The target was an HTH merR-type domain-containing protein from a Planctomycetota bacterium: MRSDAMREERLTFAELTKLSGLKETLLRRYVMLGLIEPLGKGRGRRLLFDRRAVRRAKLIYMLNKSGYTLEEIRRIFIDSRRRPVEPREGGVE

The starting design was a 72-residue minibinder: QRRPALTAEDREFLREFLSKVTEADDESLPTVYFDLIRRHFSKSSARVLSAILRFAAEDLGLDTDDFIRRVQ

The predicted pose of the binder on its target:
């Protein structure tokens, strides 16, 4: 039997917490820091996440527990998209 | 306390690992893990490689020591 639960695999934040095995407060920090990006910005009633966010969260956790700060991890994950480097956020406003 | 800084090679490994592993289908995941680890095995620091090896073995449900032996 093939798994077809994957057709529209959208996870709520609660499901992401359960599947990753991480604390809700920690996952909320990952989202706030941009390490985990939701699929929608709260369209409807709550944030939805790609199922792939489970493995991403686990990887971030493993790196953090290995001694790397979330900022160091963020630099790896955010800069991997080759986005234009923006000036310091605090310097513009 | 004294953790080594991430090298450029470590950052490349982690960046590629994240991208390919998060996009892989369950069926292709073992191949993706083996390919990435082999390609970066001699370039990455021991700390990063060790962490990734353990993560991959656990994610695949394999014995960690056995998995490490296979990729060497």
């Amino acid at each position: 039997m093939r798994s077809d639960a994957m057709r529209e695999e959208r996870l709520t934040f609660a499901e992401l917490t359960k599947l990753s095995g991480l604390k809700e407060t920690l996952l909320r920090r990952y989202v706030m820091l941009g390490l985990i990006e939701p699929l929608g910005k709260g369209r409807g009633r709550r944030l939805l996440f790609d199922r792939r966010a489970v493995r991403r969260a686990k990887l971030i956790y493993m790196l953090n527990k290995s001694g790397y700060t979330l900022e160091e991890i963020r630099r790896i994950f955010i800069d991997s998209r080759r986005r234009p480097v923006e000036p310091r956020e605090g310097g513009v406003e | 306390q004294r953790r080594p800084a991430l090298t450029a090679e470590d950052r490349e490994f982690l960046r590629e690992f994240l991208s390919k592993v998060t996009e892989a289908d369950d069926e292709s995941l073992p191949t993706v893990y083996f390919d990435l680890i082999r390609r970066h095995f001699s370039k990455s620091s021991a700390r990063v490689l060790s962490a990734i090896l353990r993560f991959a073995a656990e994610d695949l449900g394999l014995d960690t020591d056995d998995f490490i032996r296979r990729v060497q």

The site was largely helical. It offered the target's hydrophobic Leu59, Met62, Leu63, Ile76 and Phe77, its positively charged Arg55, Arg56 and Lys58, and a loop carrying Gly67 and Tyr68. The binder met it mainly with its first and third helices and its N-terminal loop.

All the structures and binding effects here were computed, not measured. Each trial mutated the best design so far, and its mutations were kept only if predicted binding improved.

## Trial 1

We began with F17Y + V48F. The binder's Phe17, in helix 1, rested on the target's Leu59, and its Val48, in helix 3, grazed the target's Tyr68. With this pair, the binder was expected to bind less tightly. Phe48 reached the target's Leu63 and Tyr68, and Tyr17 added the target's Arg55, but the binder's Leu18, Val21 and Arg47 each lost a contact. The larger side chains may have displaced their neighbors.

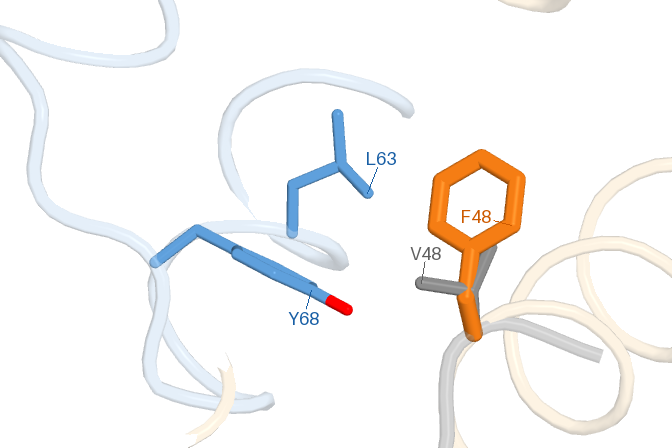
V48F beside the target's Leu63 and Tyr68, with the old side chain gray, the new one orange and target residues blue. Only one of the repeated predictions is pictured each time, with dashes for its possible hydrogen bonds; only those that persist from model to model count as bonds in the text.

## Trial 2

Next came P4A + L14V + D26Q. In helix 1, the binder's Leu14 lay against the target's Leu63 and Ile76, and its Asp26 brushed the target's Arg55. Its loop residue Pro4 skimmed the target's Tyr68. Binding-wise, the variant was predicted to be improved, and it became the best design so far. Val14 kept both contacts and added the target's Phe77, while Gln26 hydrogen-bonded to the target's Arg55. A snugger hydrophobic fit or the new bond could have been responsible.

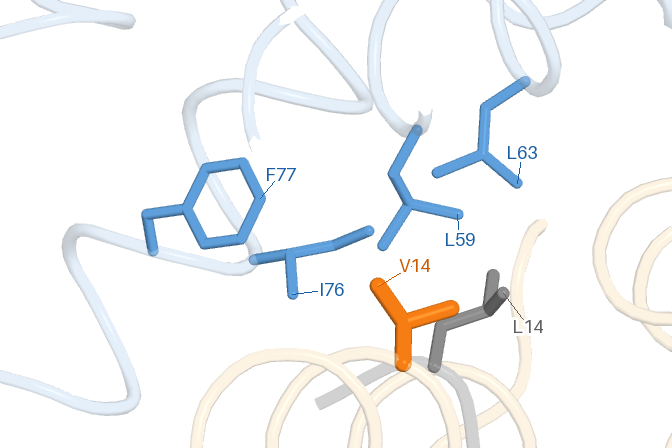
L14V among the target's Leu59, Leu63, Ile76 and Phe77.

## Trial 3

V14K + R15L changed adjacent helix 1 residues. Both had touched the target's Ile76, and Val14 also its Leu63 and Phe77. In the model, the pair seemed highly unfavorable to binding. No reliable pose emerged, plausibly because lysine brought a charge into a hydrophobic patch.

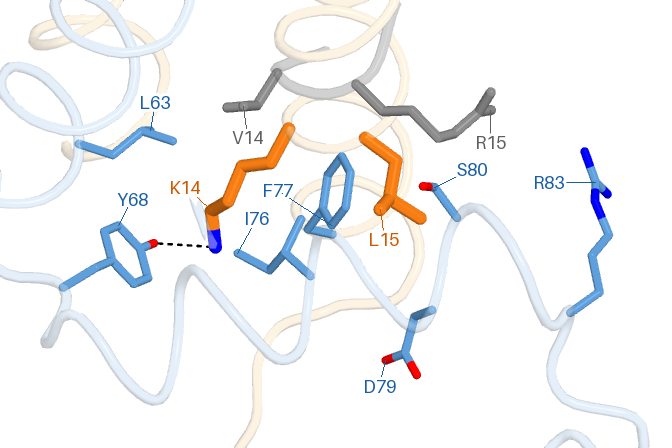
V14K + R15L near the target's Leu63, Ile76 and Phe77.

## Trial 4

In Y33W + D59M, the binder's Tyr33, in helix 2, had only grazed the target's Arg55, whereas its Asp59, in helix 3, had formed a salt bridge with it. Set against the best design so far, the variant's computed binding was far inferior. Its placement was uncertain. Methionine cannot pair with a charge, though the bulky tryptophan may also have mattered.

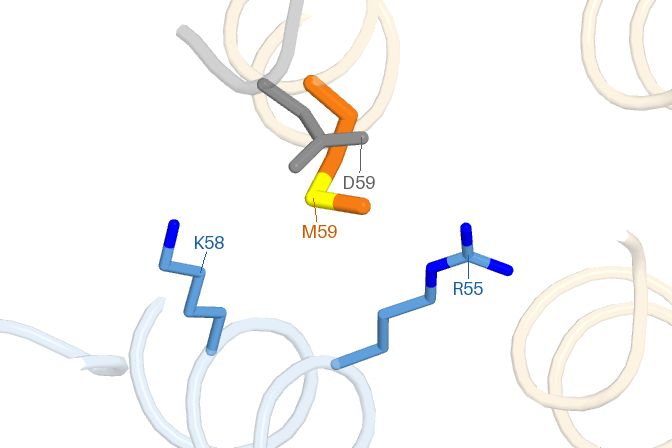
D59M beside the target's Arg55 and Lys58.

## Trial 5

Then came R3K + L18S. The binder's loop residue Arg3 had a salt bridge to the target's Glu72 and a hydrogen bond to its Gly67 backbone. Leu18, in helix 1, covered the target's Arg56, Leu59 and Phe77. A note on this pair: predicted binding went down. Lys3 made no lasting contact despite its charge, and Ser18 kept only Phe77, probably being too small and polar to cover that surface.

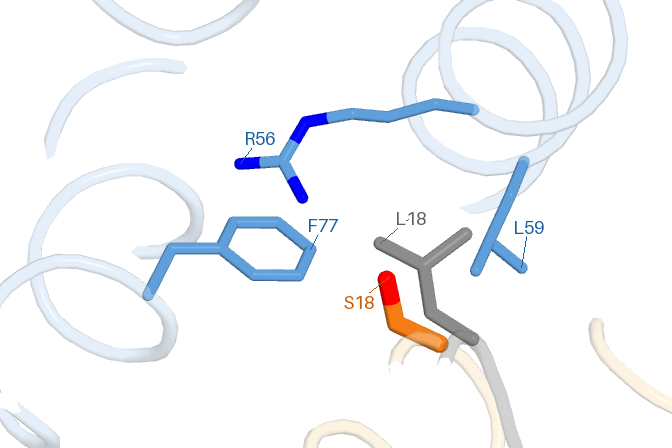
L18S facing the target's Arg56, Leu59 and Phe77.

## Trial 6

With R15K + R47L + E58Q, the binder's Arg15 had touched the target's Ile76, and its Glu58 had skimmed the target's Met62. Arg47, in helix 3, lay on the target's Ser66 and Tyr68 and hydrogen-bonded to the Ser66 backbone. The binder was expected to bind about as tightly, so nothing was kept. Lys15 and Gln58 behaved like their predecessors, while Leu47 retained only Tyr68. The hydrogen bond appeared dispensable here.

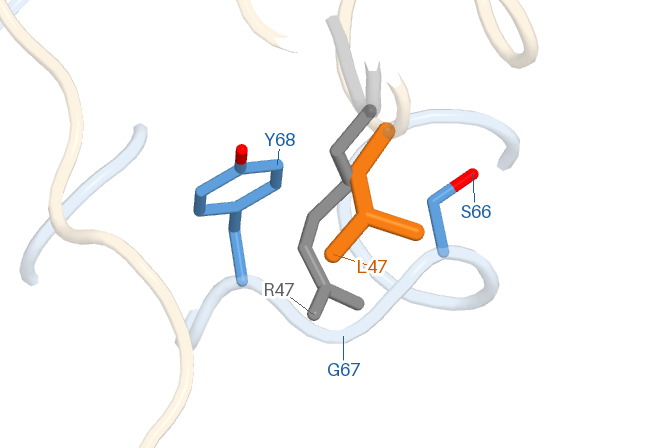
R47L by the target's Ser66, Gly67 and Tyr68.

## Trial 7

L29A + A51R changed a binder loop leucine that brushed the target's Arg55 and a helix 3 alanine nestled against the target's Met62 and Leu63. Binding-wise, the modelled variant was severely impaired. It had no dependable pose. A long, charged arginine probably did not fit where a methyl group had met hydrophobic side chains.

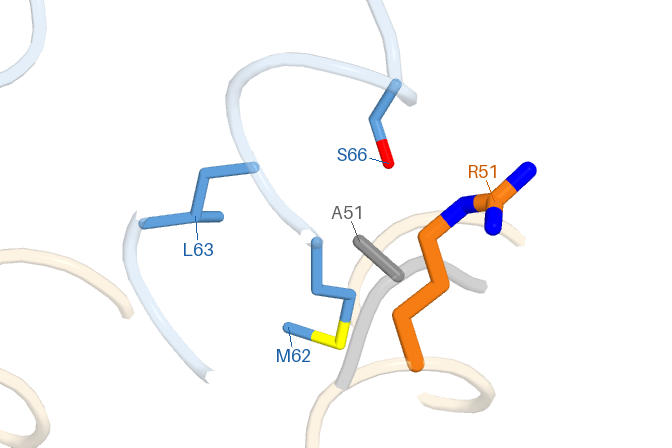
A51R near the target's Met62, Leu63 and Ser66.

## Trial 8

R15V + L18M + F55W spanned two helices. The binder's Arg15 had touched the target's Ile76, and its Leu18 the target's Arg56, Leu59 and Phe77. Its Phe55, in helix 3, sat on the target's Arg55, Lys58 and Leu59. Together, the mutations seemed very unfavorable to predicted binding. The model could not place the binder convincingly. All three altered packing residues, so none could be singled out.

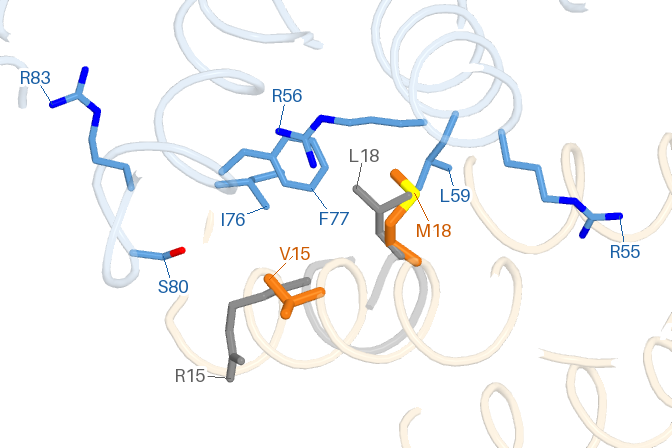
L18M and R15V near the target's Arg56, Leu59, Ile76 and Phe77.

## Trial 9

R3L + L6Q addressed the binder's N-terminal loop, where Arg3 bonded to the target's Gly67 and Glu72, and Leu6 lay across the target's Tyr68, Glu72 and Ile76. Against the best design so far, computed binding proved inferior. Neither new residue held a contact, and the pose shifted. The loop had apparently lost both its polar and its hydrophobic anchor.

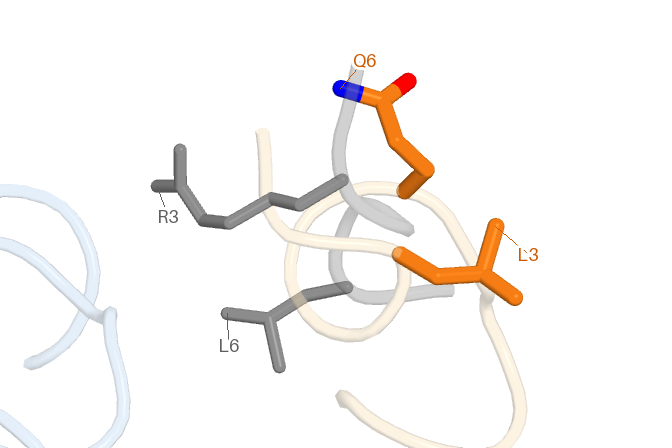
R3L + L6Q, with the old binder laid onto the new pose and no target residue close enough to draw.

## Trial 10

R3Q + R54D again replaced the binder's link to the target's Gly67 and Glu72, along with a helix 3 arginine resting on the target's Met62. For this pair, predicted binding went down. Gln3 had no stable partner, and Asp54 scarcely reached Met62. Losing the salt bridge or the long side chain's packing could each explain it.

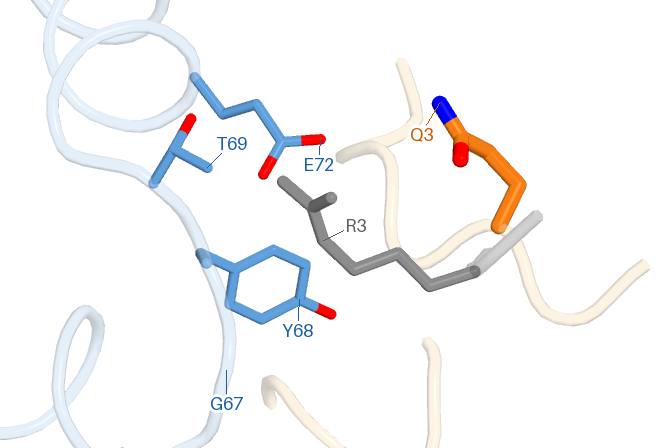
R3Q near the target's Gly67, Tyr68 and Glu72.

## Trial 11

F55R + E58S lay in helix 3. The binder's Phe55 had covered the target's Arg55, Lys58 and Leu59, and its Glu58 had grazed the target's Met62. With these mutations, the binder was expected to bind far less tightly. No trustworthy pose was found. Trading an aromatic ring for a positive charge beside two positive target residues likely cost packing and added repulsion.

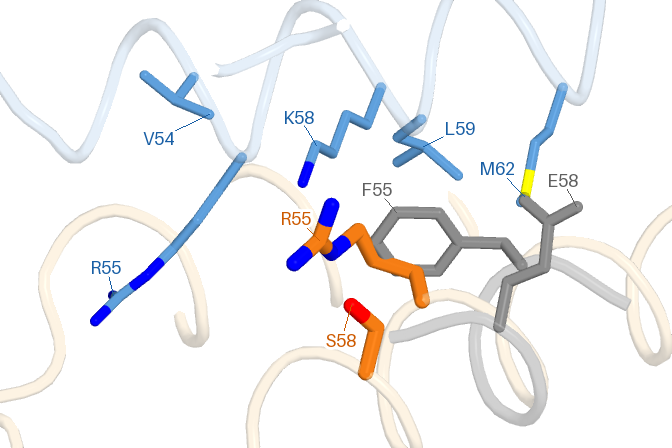
F55R + E58S facing the target's Arg55, Lys58, Leu59 and Met62.

## Trial 12

L6I + F55W kept both side chains hydrophobic. The binder's Leu6 had contacted the target's Tyr68, Glu72 and Ile76, and its Phe55 the target's Arg55, Lys58 and Leu59. Binding-wise, the variant was predicted to be badly impaired. Its pose was unresolved, as in trial 8, which shared F55W. That suggested tryptophan was too large here.

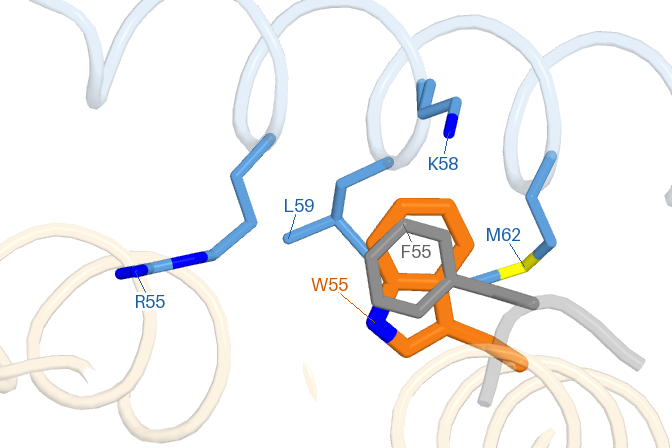
F55W beside the target's Arg55, Lys58, Leu59 and Met62.

## Trial 13

R3S + A4K returned to the loop, where the binder's Arg3 held the target's Gly67 and Glu72 and its Ala4 skimmed the target's Tyr68. The pair seemed unfavorable to binding in the model. Ser3 had no steady partner, and Lys4 still only skimmed Tyr68. Moving the positive charge along by one residue apparently could not replace the arginine's bonds.

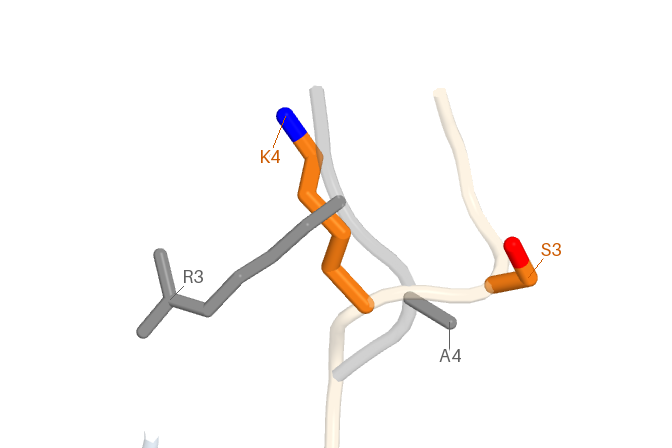
R3S + A4K, with the old binder overlaid on the new pose and no target residue near enough to show.

## Trial 14

In V14Y + E58L, the binder's Val14 had fitted against the target's Leu63, Ile76 and Phe77, while its Glu58 hardly met the target's Met62. Compared with the best design so far, predicted binding was greatly inferior. There was no credible pose to inspect, but tyrosine may have overfilled a space suited to a smaller aliphatic residue.

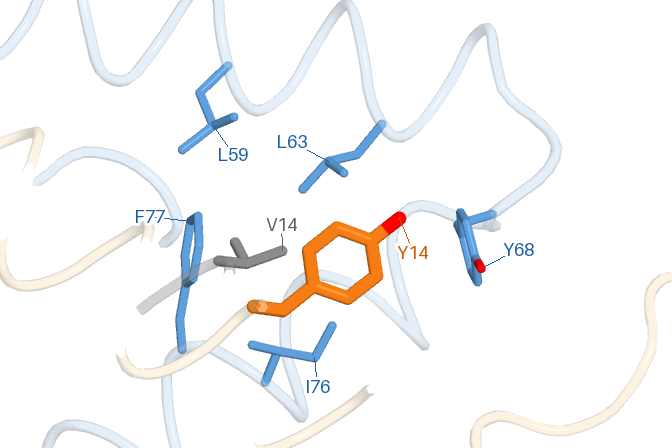
V14Y among the target's Leu63, Tyr68, Ile76 and Phe77.

## Trial 15

S45L + V48W enlarged two binder residues near the target's Tyr68. Ser45, in a loop, had brushed it, and Val48 had rested on it. On this pair, the verdict was that computed binding fell sharply. The binder had no well-defined position, perhaps because the added bulk crowded the target's loop.

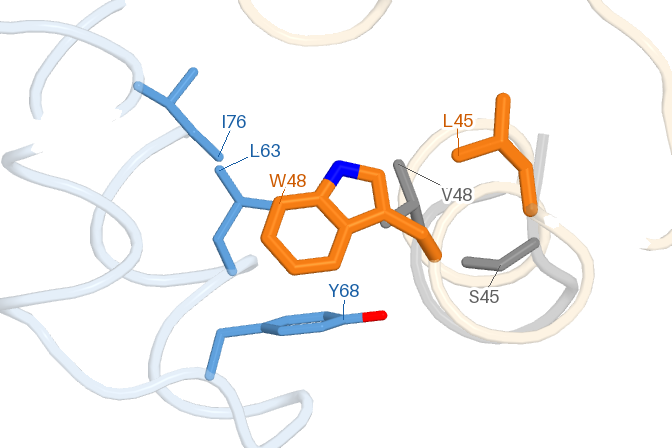
V48W and S45L near the target's Leu63, Tyr68 and Ile76.

## Trial 16

V14L + F55W restored the binder's original leucine where valine touched the target's Leu63, Ile76 and Phe77, and enlarged the ring lying on the target's Arg55, Lys58 and Leu59. The binder was expected to bind much less tightly. Leu14 touched only Leu63, Trp55 lost the target's Arg55, and the binder's Arg47 left the target's loop, although helix 1 gained contacts elsewhere. Since the starting design had accommodated Leu14, tryptophan was the likelier cause.

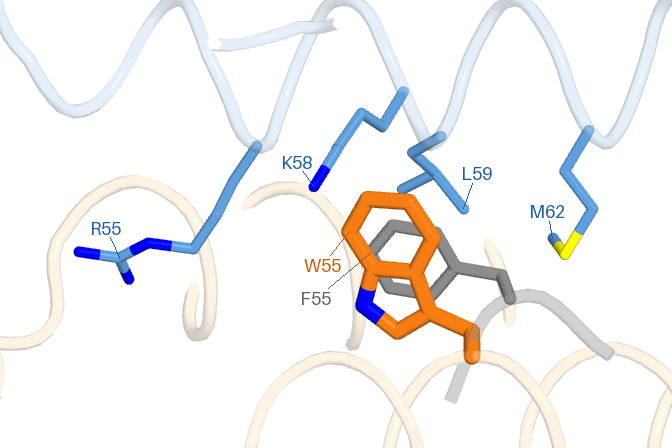
F55W against the target's Arg55, Lys58, Leu59 and Met62.

## Trial 17

In T22D + V48F, the binder's Thr22, in helix 1, had touched the target's Arg52, and its Val48 the target's Tyr68. Binding-wise, the variant was predicted to be improved, making it the best design so far. Asp22 kept Arg52 and formed a salt bridge with the target's Arg55. Phe48 lay against the target's Leu63 and Tyr68, with a backbone hydrogen bond to the latter. The binder's Leu6 gained contacts, while its Arg3 lost the salt bridge.

Charge pairing and fuller packing probably both helped. V48F had also appeared in trial 1, so its value may depend on the surrounding residues, or F17Y may have masked it there.

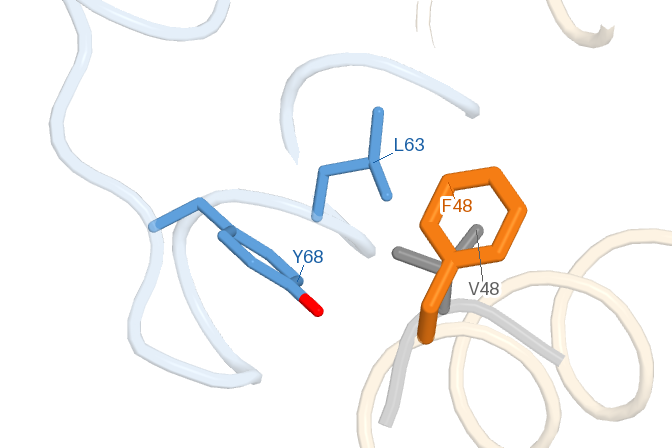
V48F next to the target's Leu63 and Tyr68.

## Trial 18

A4G + L29H changed two binder loop residues that had only grazed the target, Ala4 at its Tyr68 and Leu29 at its Arg55. Placed in the best design so far, the pair seemed favorable to predicted binding and was carried forward. Gly4 made a backbone hydrogen bond to Tyr68, while His29 had no steady contact. Glycine's flexibility may have let the loop settle against the target, though its effect was not isolated.

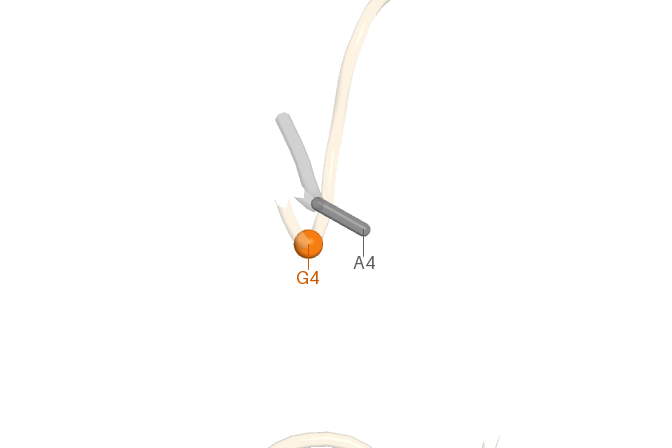
A4G, with the old binder superposed on the new pose and no target residue within drawing distance.

## Trial 19

R2P + L60V altered the binder's N-terminal loop and helix 3, at residues with no lasting target contact. Set against the best design so far, the variant's computed binding was about the same, so it was not kept. Neither new residue engaged the target, which likely explains the indifference.

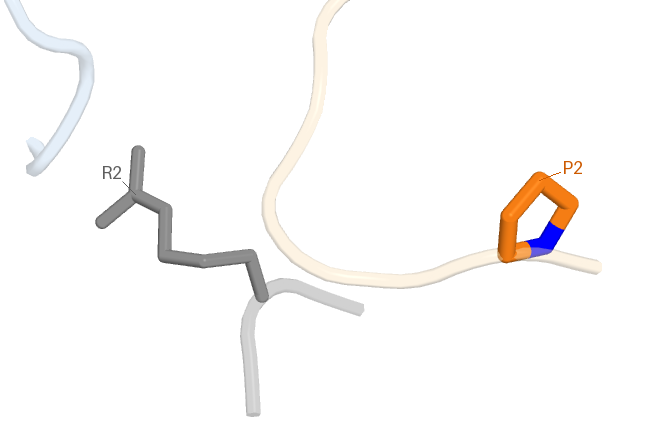
R2P, with the old binder laid onto the new pose and no target residue close enough to appear.

## What this target wants

The overall best design came from trial 18: QRRGALTAEDREFVREFLSKVDEADQESHPTVYFDLIRRHFSKSSARFLSAILRFAAEDLGLDTDDFIRRVQ

It differed from the start by P4G + L14V + T22D + D26Q + L29H + V48F, and was predicted to bind far better, with a confidently modelled interface.

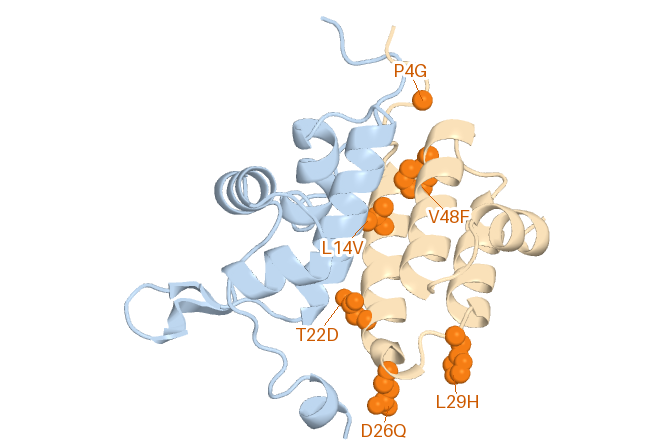
The whole final complex, with the target pale blue, the binder pale orange and the side chains that differ from the start as orange spheres.

The predictions favored a closely fitted hydrophobic core. The binder's Leu6, Val14 and Leu18 covered the target's surface around Ile76 and Phe77. Phenylalanine at binder position 48 met the target's Leu63 and Tyr68, and another at position 55 met its Lys58, Leu59 and Met62.

Around that core, they favored acidic residues. The binder's Asp22, Asp25 and Asp59 all formed salt bridges with the target's Arg55, and Asp25 also paired with its Arg51. Near the target's Tyr68, the binder's Gly4 and Phe48 supplied backbone hydrogen bonds. Every variant replacing the binder's Arg3 fared worse in the predictions, although that arginine no longer made a steady contact in the final design.

Most of these positions changed in combination, so the cautions are inferences too. On the binder, the predictions argued against tryptophan at 48 or 55, tyrosine at 14, positive charge at 14, 51 or 55, polar replacements for Leu6 or Leu18, and removing the charge at 59.